Student: The target is a bacterial plasmid stabilization system protein, with this sequence: MKIRFLKPAQAEVDDAVLWYDSQSFGLGTQFLDDLDRAVRRIVSYPLSCPAIEPNLRRCLLSRFPYGLIYGVGADTIIVVAVSHLHREPRYWINRILNEGK

The binder is a nanobody, starting from: QLQLVESGGGLVQAGGSLRLSCTASGRIAFMGWFRQGPGKEREFVASIDSNELRTYYADSVKGRFTISRDNAKNTLYLQMNSLKSEDTAVYYCAKIPFLGIWAGGNDEDYVDVWGKGTRVTVSS

In silico complex, binder last:
């Protein structure tokens, strides 16, 4: 399966990395290692994470308080958000209305 | 909007050195260099994460080029040593998304933002 991040989800990764690096040297890299493990999990087992909407699933990172919000297409996984768990629930929902961007 | 401005290009003899700079108008997590030689497609040169712990190089430049950054100045560098005629190209600074740096897709289709380019000519 191929994987793609929507531009807002890419921005969330960038922001998280910059934030964690500002807190401690190398912490952003640890976040990326955790994110990479989650990405590999959903690519290998796209349907293993719980559905949270009719067409969206959430894969939790193991060490950092984030979740990957993603949808599964025919041959492509689309990551809609890389969401901090303490953010407003469903703040990303309108991104699926603009998924072509 | 985010802007990337390269500098430091020029004419240099084979075996010589140049240092390229790229100043960004804001903070960027993942950055890199690409280049386009005469009659060739744009190709990946090097990339770096936000804290310099992860750097990646094309095989053609390993051991000769060093990527670095100064986050206080929002500036990316490429130190190019032992230059060859094959290194003649327009060099582009780029903002690279997470998957572009990790999935082995360090190609131009993943680049978010391009700089305008700086020309490097290596004479024999």

Where does it sit?

Tutor: It lies across two target helices, the loop joining them and a strand near the N-terminus. The structures, and every verdict on whether a mutation helps, harms or leaves binding alone, are computed rather than measured. Numbering runs sequentially along each chain, not by an antibody scheme. Each mutant is made from and compared with the best design so far, the incumbent.

Student: What does F98Y do, in the binder's CDR3 loop?

Tutor: It comes out far ahead in the prediction and becomes the incumbent. The ring still rests against target F5, V13, L32 and L35, and now reaches V39. Tyrosine also hydrogen-bonds to target D36 and makes a backbone hydrogen bond with Q10. Its hydroxyl probably suits a greasy pocket with an acidic rim.

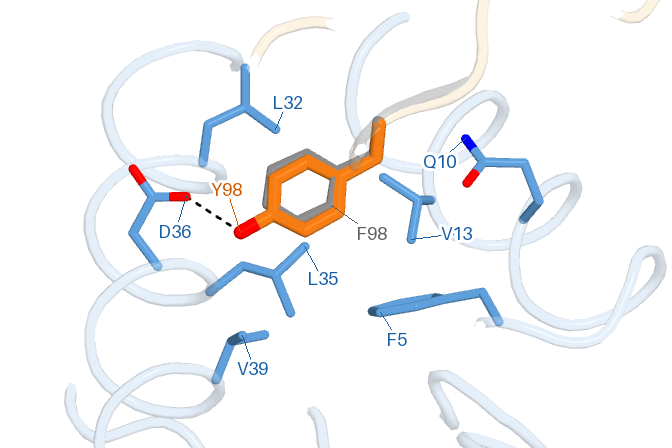
F98Y is shown with the old side chain gray, the new one orange and target residues, including F5, L32 and D36, blue. In every panel, a dashed line is a polar contact in that particular model; the description keeps to bonds found in a majority of the models.

Student: And Y98A?

Tutor: Predicted binding is greatly reduced, so tyrosine stays. Alanine touches target L32 and makes a backbone hydrogen bond with D14, but loses the other pocket contacts. Neighboring binder contacts shift too, apparently without making up for the missing ring.

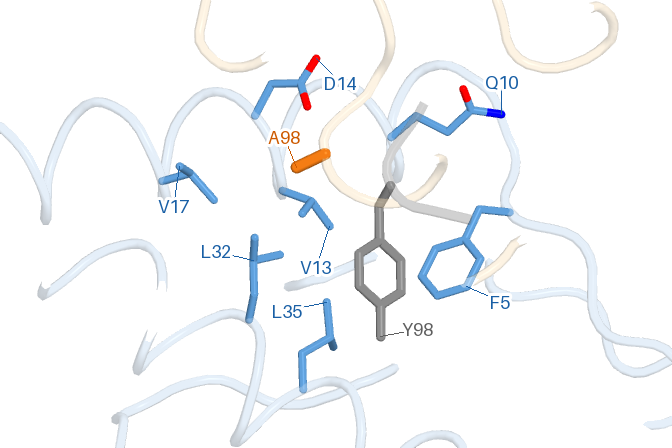
Y98A is shown with target F5, V13, D14 and L32.

Student: What about N51S in CDR2 together with P97S in CDR3?

Tutor: This mutant scores above the incumbent, and both mutations are kept. S51 hydrogen-bonds to target T29 and D21 as asparagine does, the latter through the backbone, but no longer packs against D21 or F25. S97 only grazes target Q10, where proline packs. Binder K95 gains a salt bridge to target D14, while Y98 loses its bond to Q10. Neither mutation can be credited alone.

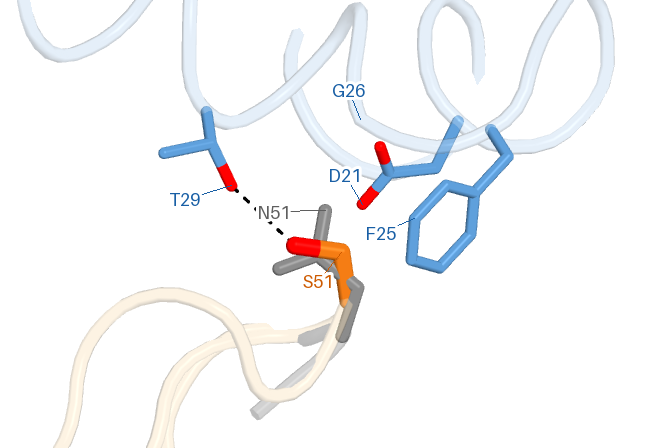
N51S is shown with target D21, F25, G26 and T29.

Student: How does L99N fare, in CDR3?

Tutor: It falls behind in the prediction. Leucine lies along I3, R4 and F5 of the target strand. Asparagine hydrogen-bonds to the backbone of I3 and F5 but packs only against F5, suggesting that nonpolar coverage matters more here.

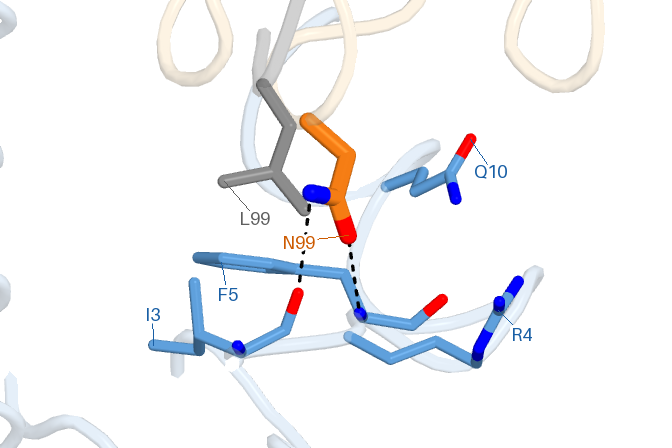
L99N is shown with target I3, R4 and F5.

Student: Suppose S51R is combined with Y98N?

Tutor: That mutant is far less likely to bind, by the model. It cannot be placed reliably, so there are no new contacts to read. Crowding near target D21 and losing the pocket's ring are both plausible causes.

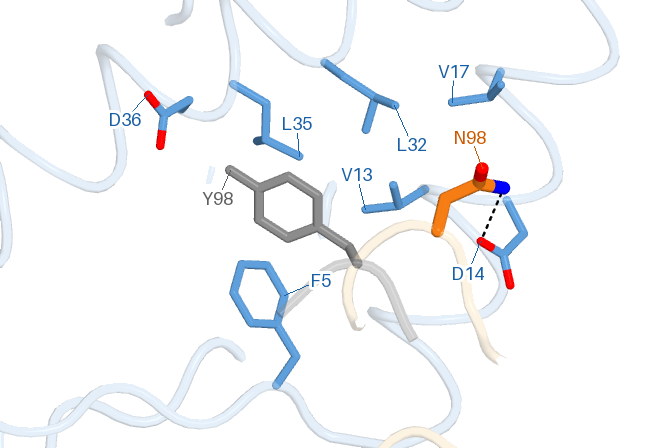
Y98N is shown with target F5, V13, L32 and D36.

Student: What about A103L, further along CDR3?

Tutor: Predicted binding is essentially unchanged, and alanine stays. Neither side chain makes lasting contact with the target, so the added bulk seems to have nothing to grip.

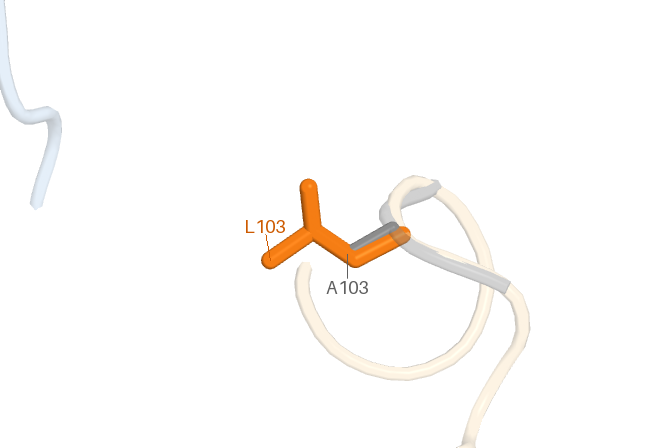
A103L is shown with no target residue near enough to draw.

Student: And Y98K?

Tutor: It scores far below the incumbent, with no dependable placement. Lysine could in principle pair with target D36, but a flexible, charged chain is probably a poor substitute for a ring among F5, V13, L32 and L35.

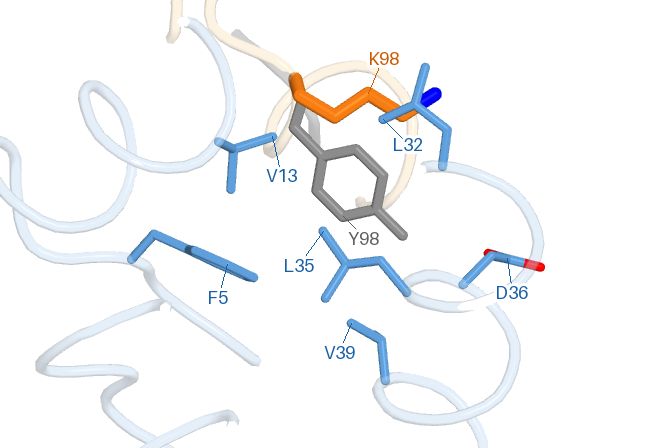
Y98K is shown with target F5, V13, L32, L35 and D36.

Student: What happens with R54S in CDR2 plus S97R?

Tutor: The pair comes out far behind in the prediction. Binder R54 leans on target L32 and forms salt bridges with D33 and D36, whereas serine merely brushes T29. R97 packs against target Q10, and binder K95 loses its bridge to D14. Lost charge pairing is a likely cause, though the blame cannot be divided.

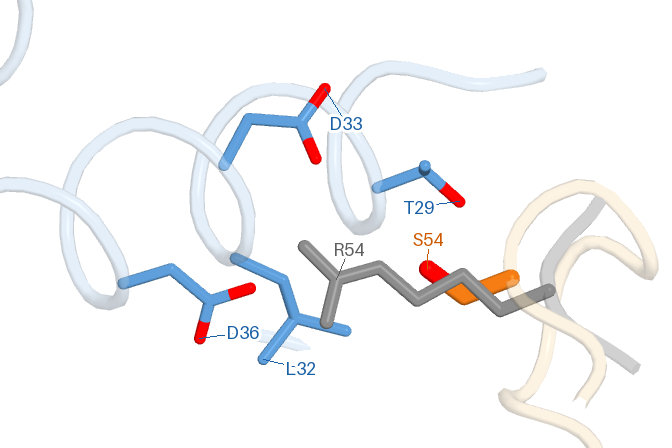
R54S is shown with target T29, L32, D33 and D36.

Student: And S97G alone?

Tutor: It scores about level, so serine stays. Both residues only skim target Q10. Binder Y98 regains its backbone hydrogen bond with Q10, to no evident benefit.

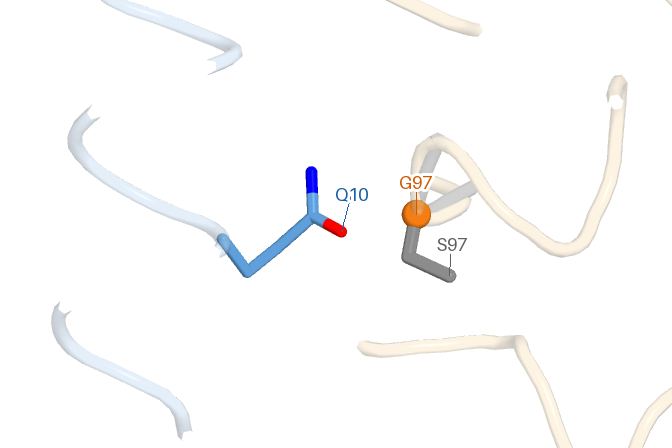
S97G is shown with target Q10.

Student: What does I28Q do, in CDR1?

Tutor: The prediction is about even, and the incumbent stands. Either side chain hardly reaches target L18, which may explain why polarity matters little. Binder F30 picks up contact with target D14.

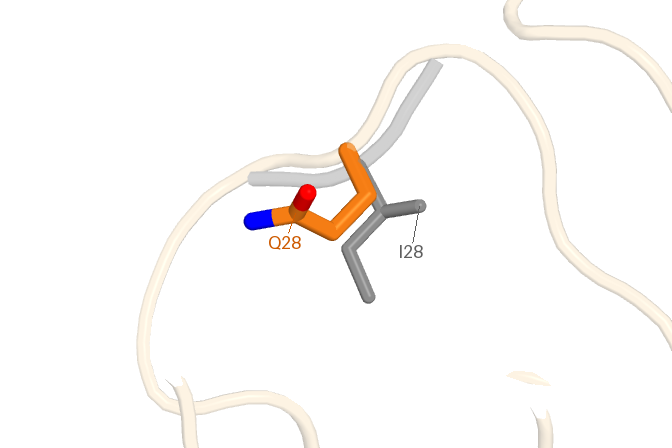
I28Q is shown with no target residue in drawing range.

Student: How about Y98F?

Tutor: Predicted binding is sharply reduced. Phenylalanine keeps target F5, V13, L32 and L35, but loses the V39 contact and the D36 hydrogen bond. Since the residues differ only by a hydroxyl, this isolates that group's value.

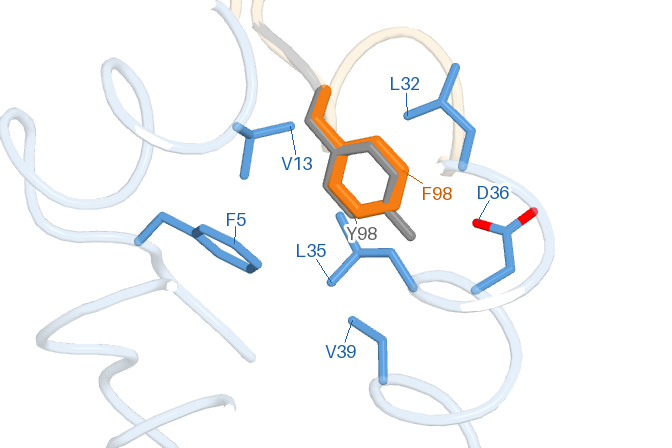
Y98F is shown with target F5, L32, D36 and V39.

Student: What about D49Y, in CDR2?

Tutor: This mutant scores below the incumbent. Aspartate's hydrogen bond to target T29 gives way to packing against T29 and L32, and binder R54 loses touch with L32. The ring seems not to repay what it displaces.

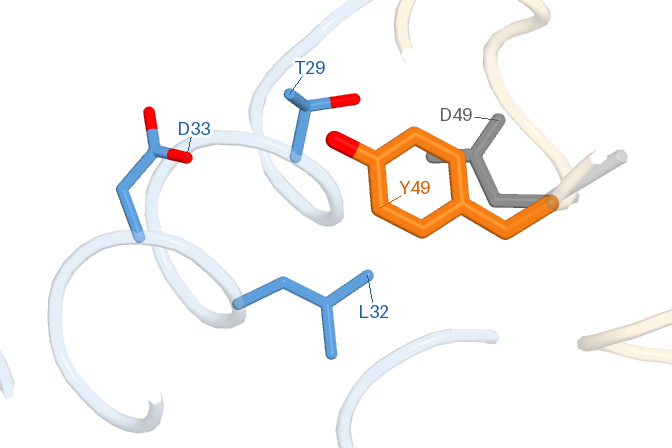
D49Y is shown with target T29, L32 and D33.

Student: And L53I in CDR2, together with S97T?

Tutor: Predicted binding holds about steady, and neither is kept. Isoleucine covers target F25 and T29 just as leucine does, and threonine sits closer against Q10. Binder F30 gains target D14 while L99 loses R4. Both swaps are conservative, though their effects could offset each other.

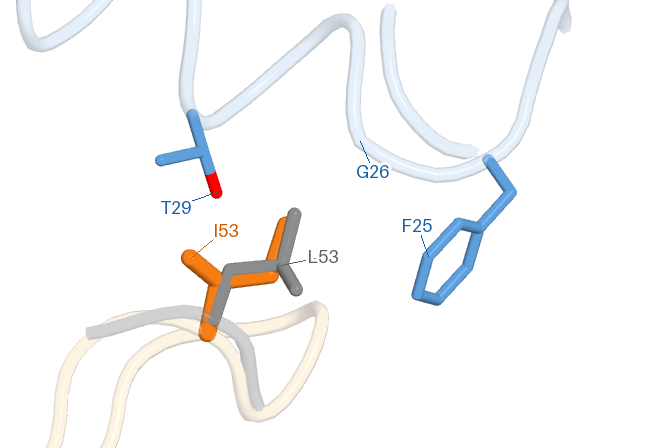
L53I is shown with target F25, G26 and T29.

Student: How does R54Q do?

Tutor: By the model, it is less likely to bind. Glutamine touches target T29 and hydrogen-bonds to D33, but gives up arginine's L32 contact and its salt bridges to D33 and D36. This acidic patch appears to prefer a positive partner.

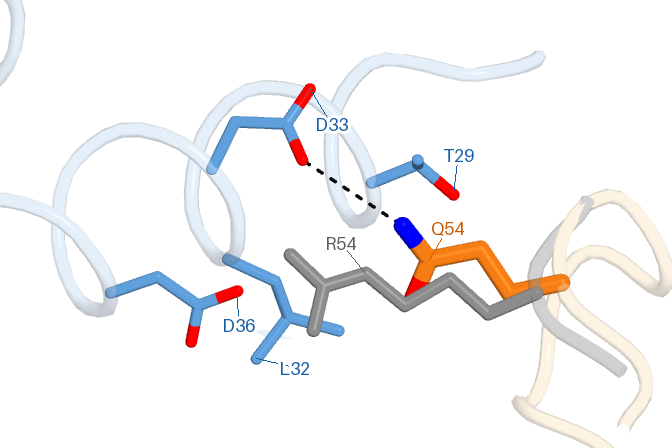
R54Q is shown with target T29, D33 and D36.

Student: What about R54K with Y98N?

Tutor: Together they score far below the incumbent. Lysine touches target T29 and bridges to D33, but not D36. N98 retains only V13 from the pocket, while binder W102 settles against target L32 and L35. Other mutants at 98 make the missing ring a suspect, but lysine may contribute.

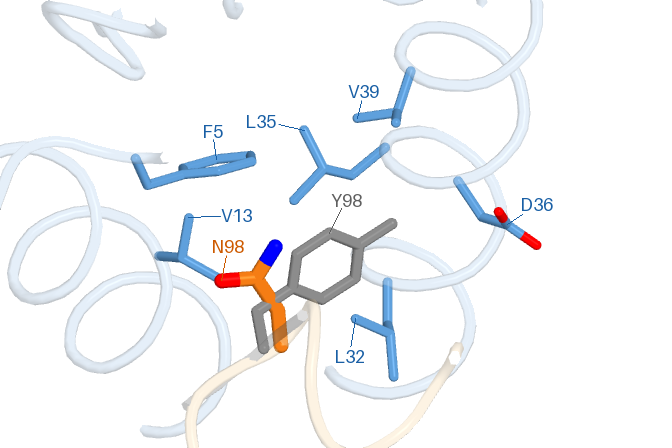
Y98N is shown with target V13, L32, L35 and D36.

Student: And L99Y?

Tutor: Predicted binding is reduced. Tyrosine keeps target I3 and F5 but loses R4, and binder Y98 no longer reaches V39. The larger side chain may fit the strand less well and disturb its neighbor.

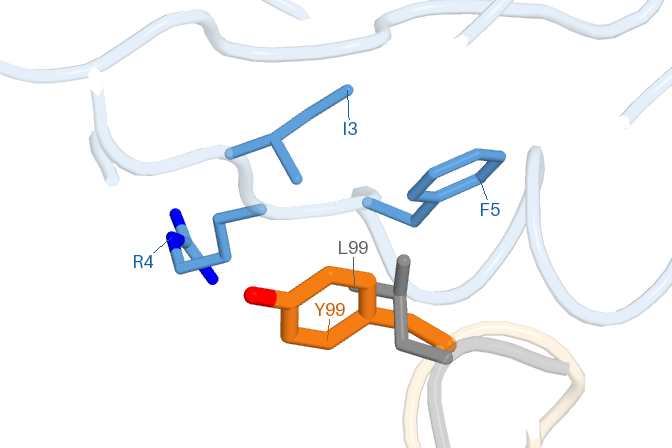
L99Y is shown with target I3, R4 and F5.

Student: What does I101F do, in CDR3?

Tutor: It comes out ahead in the prediction and becomes the incumbent. Isoleucine has no stable target contact, and phenylalanine only grazes L32. Binder D49 now packs against L32, while R54 stops doing so. These small shifts do not clearly explain the gain.

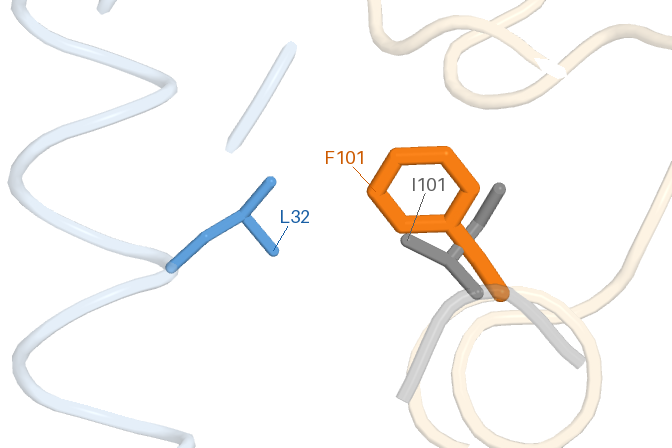
I101F is shown with target L32.

Student: And S51L?

Tutor: It lands far behind in the prediction. Leucine packs against target D21 and F25 but forfeits serine's hydrogen bonds to D21 and T29. Binder D49 also loses T29 and L32, and F30 loses V13. A bulky nonpolar group probably disrupts this polar cluster.

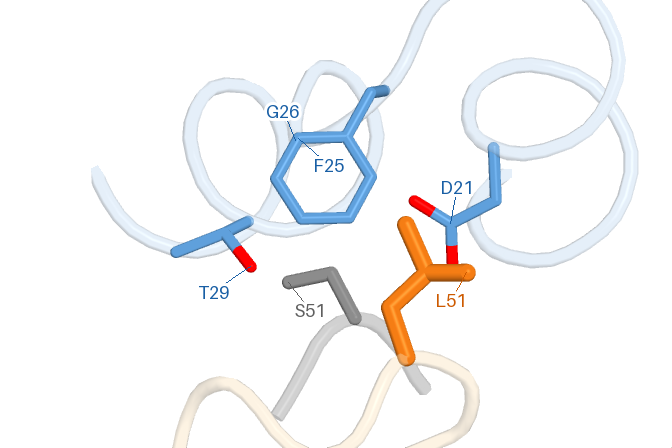
S51L is shown with target D21, F25 and T29.

Student: Which design is best overall?

Tutor: The one carrying N51S, P97S, F98Y and I101F. Its predicted binding is greatly improved over the start, and its interface is modelled with confidence. Its sequence is: QLQLVESGGGLVQAGGSLRLSCTASGRIAFMGWFRQGPGKEREFVASIDSSELRTYYADSVKGRFTISRDNAKNTLYLQMNSLKSEDTAVYYCAKISYLGFWAGGNDEDYVDVWGKGTRVTVSS

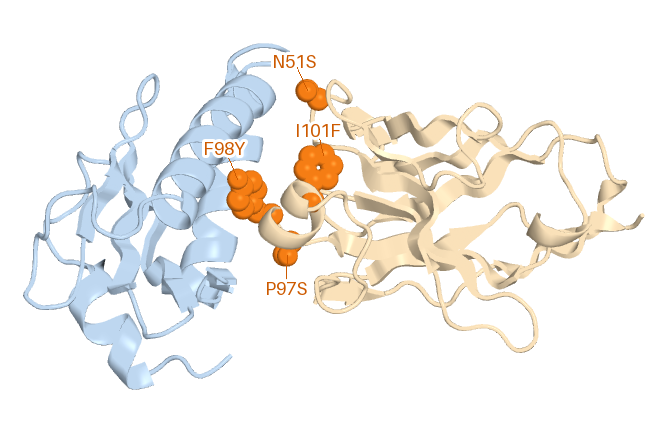
The final complex is shown with the target pale blue, the binder pale orange and the side chains that differ from the start as orange spheres.

Student: So what does this target want from a binder?

Tutor: Above all, the predictions favor tyrosine at binder position 98, with its ring among target F5, V13, L32, L35 and V39 and a hydrogen bond to D36. Beside it, they prefer leucine at 99 along the strand, and phenylalanine over isoleucine at 101 for unclear reasons.

In CDR2 they favor compact polar residues at 49 and 51, bonding around target T29 and D21, and arginine at 54 spanning D33 and D36. Leucine or isoleucine at 53 covers target F25. Binder A29 and F30 add packing, S50 bonds to target D21 and K95 pairs with D14, though no mutant tests these.

Positions 28 and 103 tolerate the substitutions tried, and 97 accepts small residues. The predictions argue against removing the ring or hydroxyl at 98, neutralizing 54, putting asparagine or tyrosine at 99, or trading the hydrogen bonds at 49 and 51 for bulk.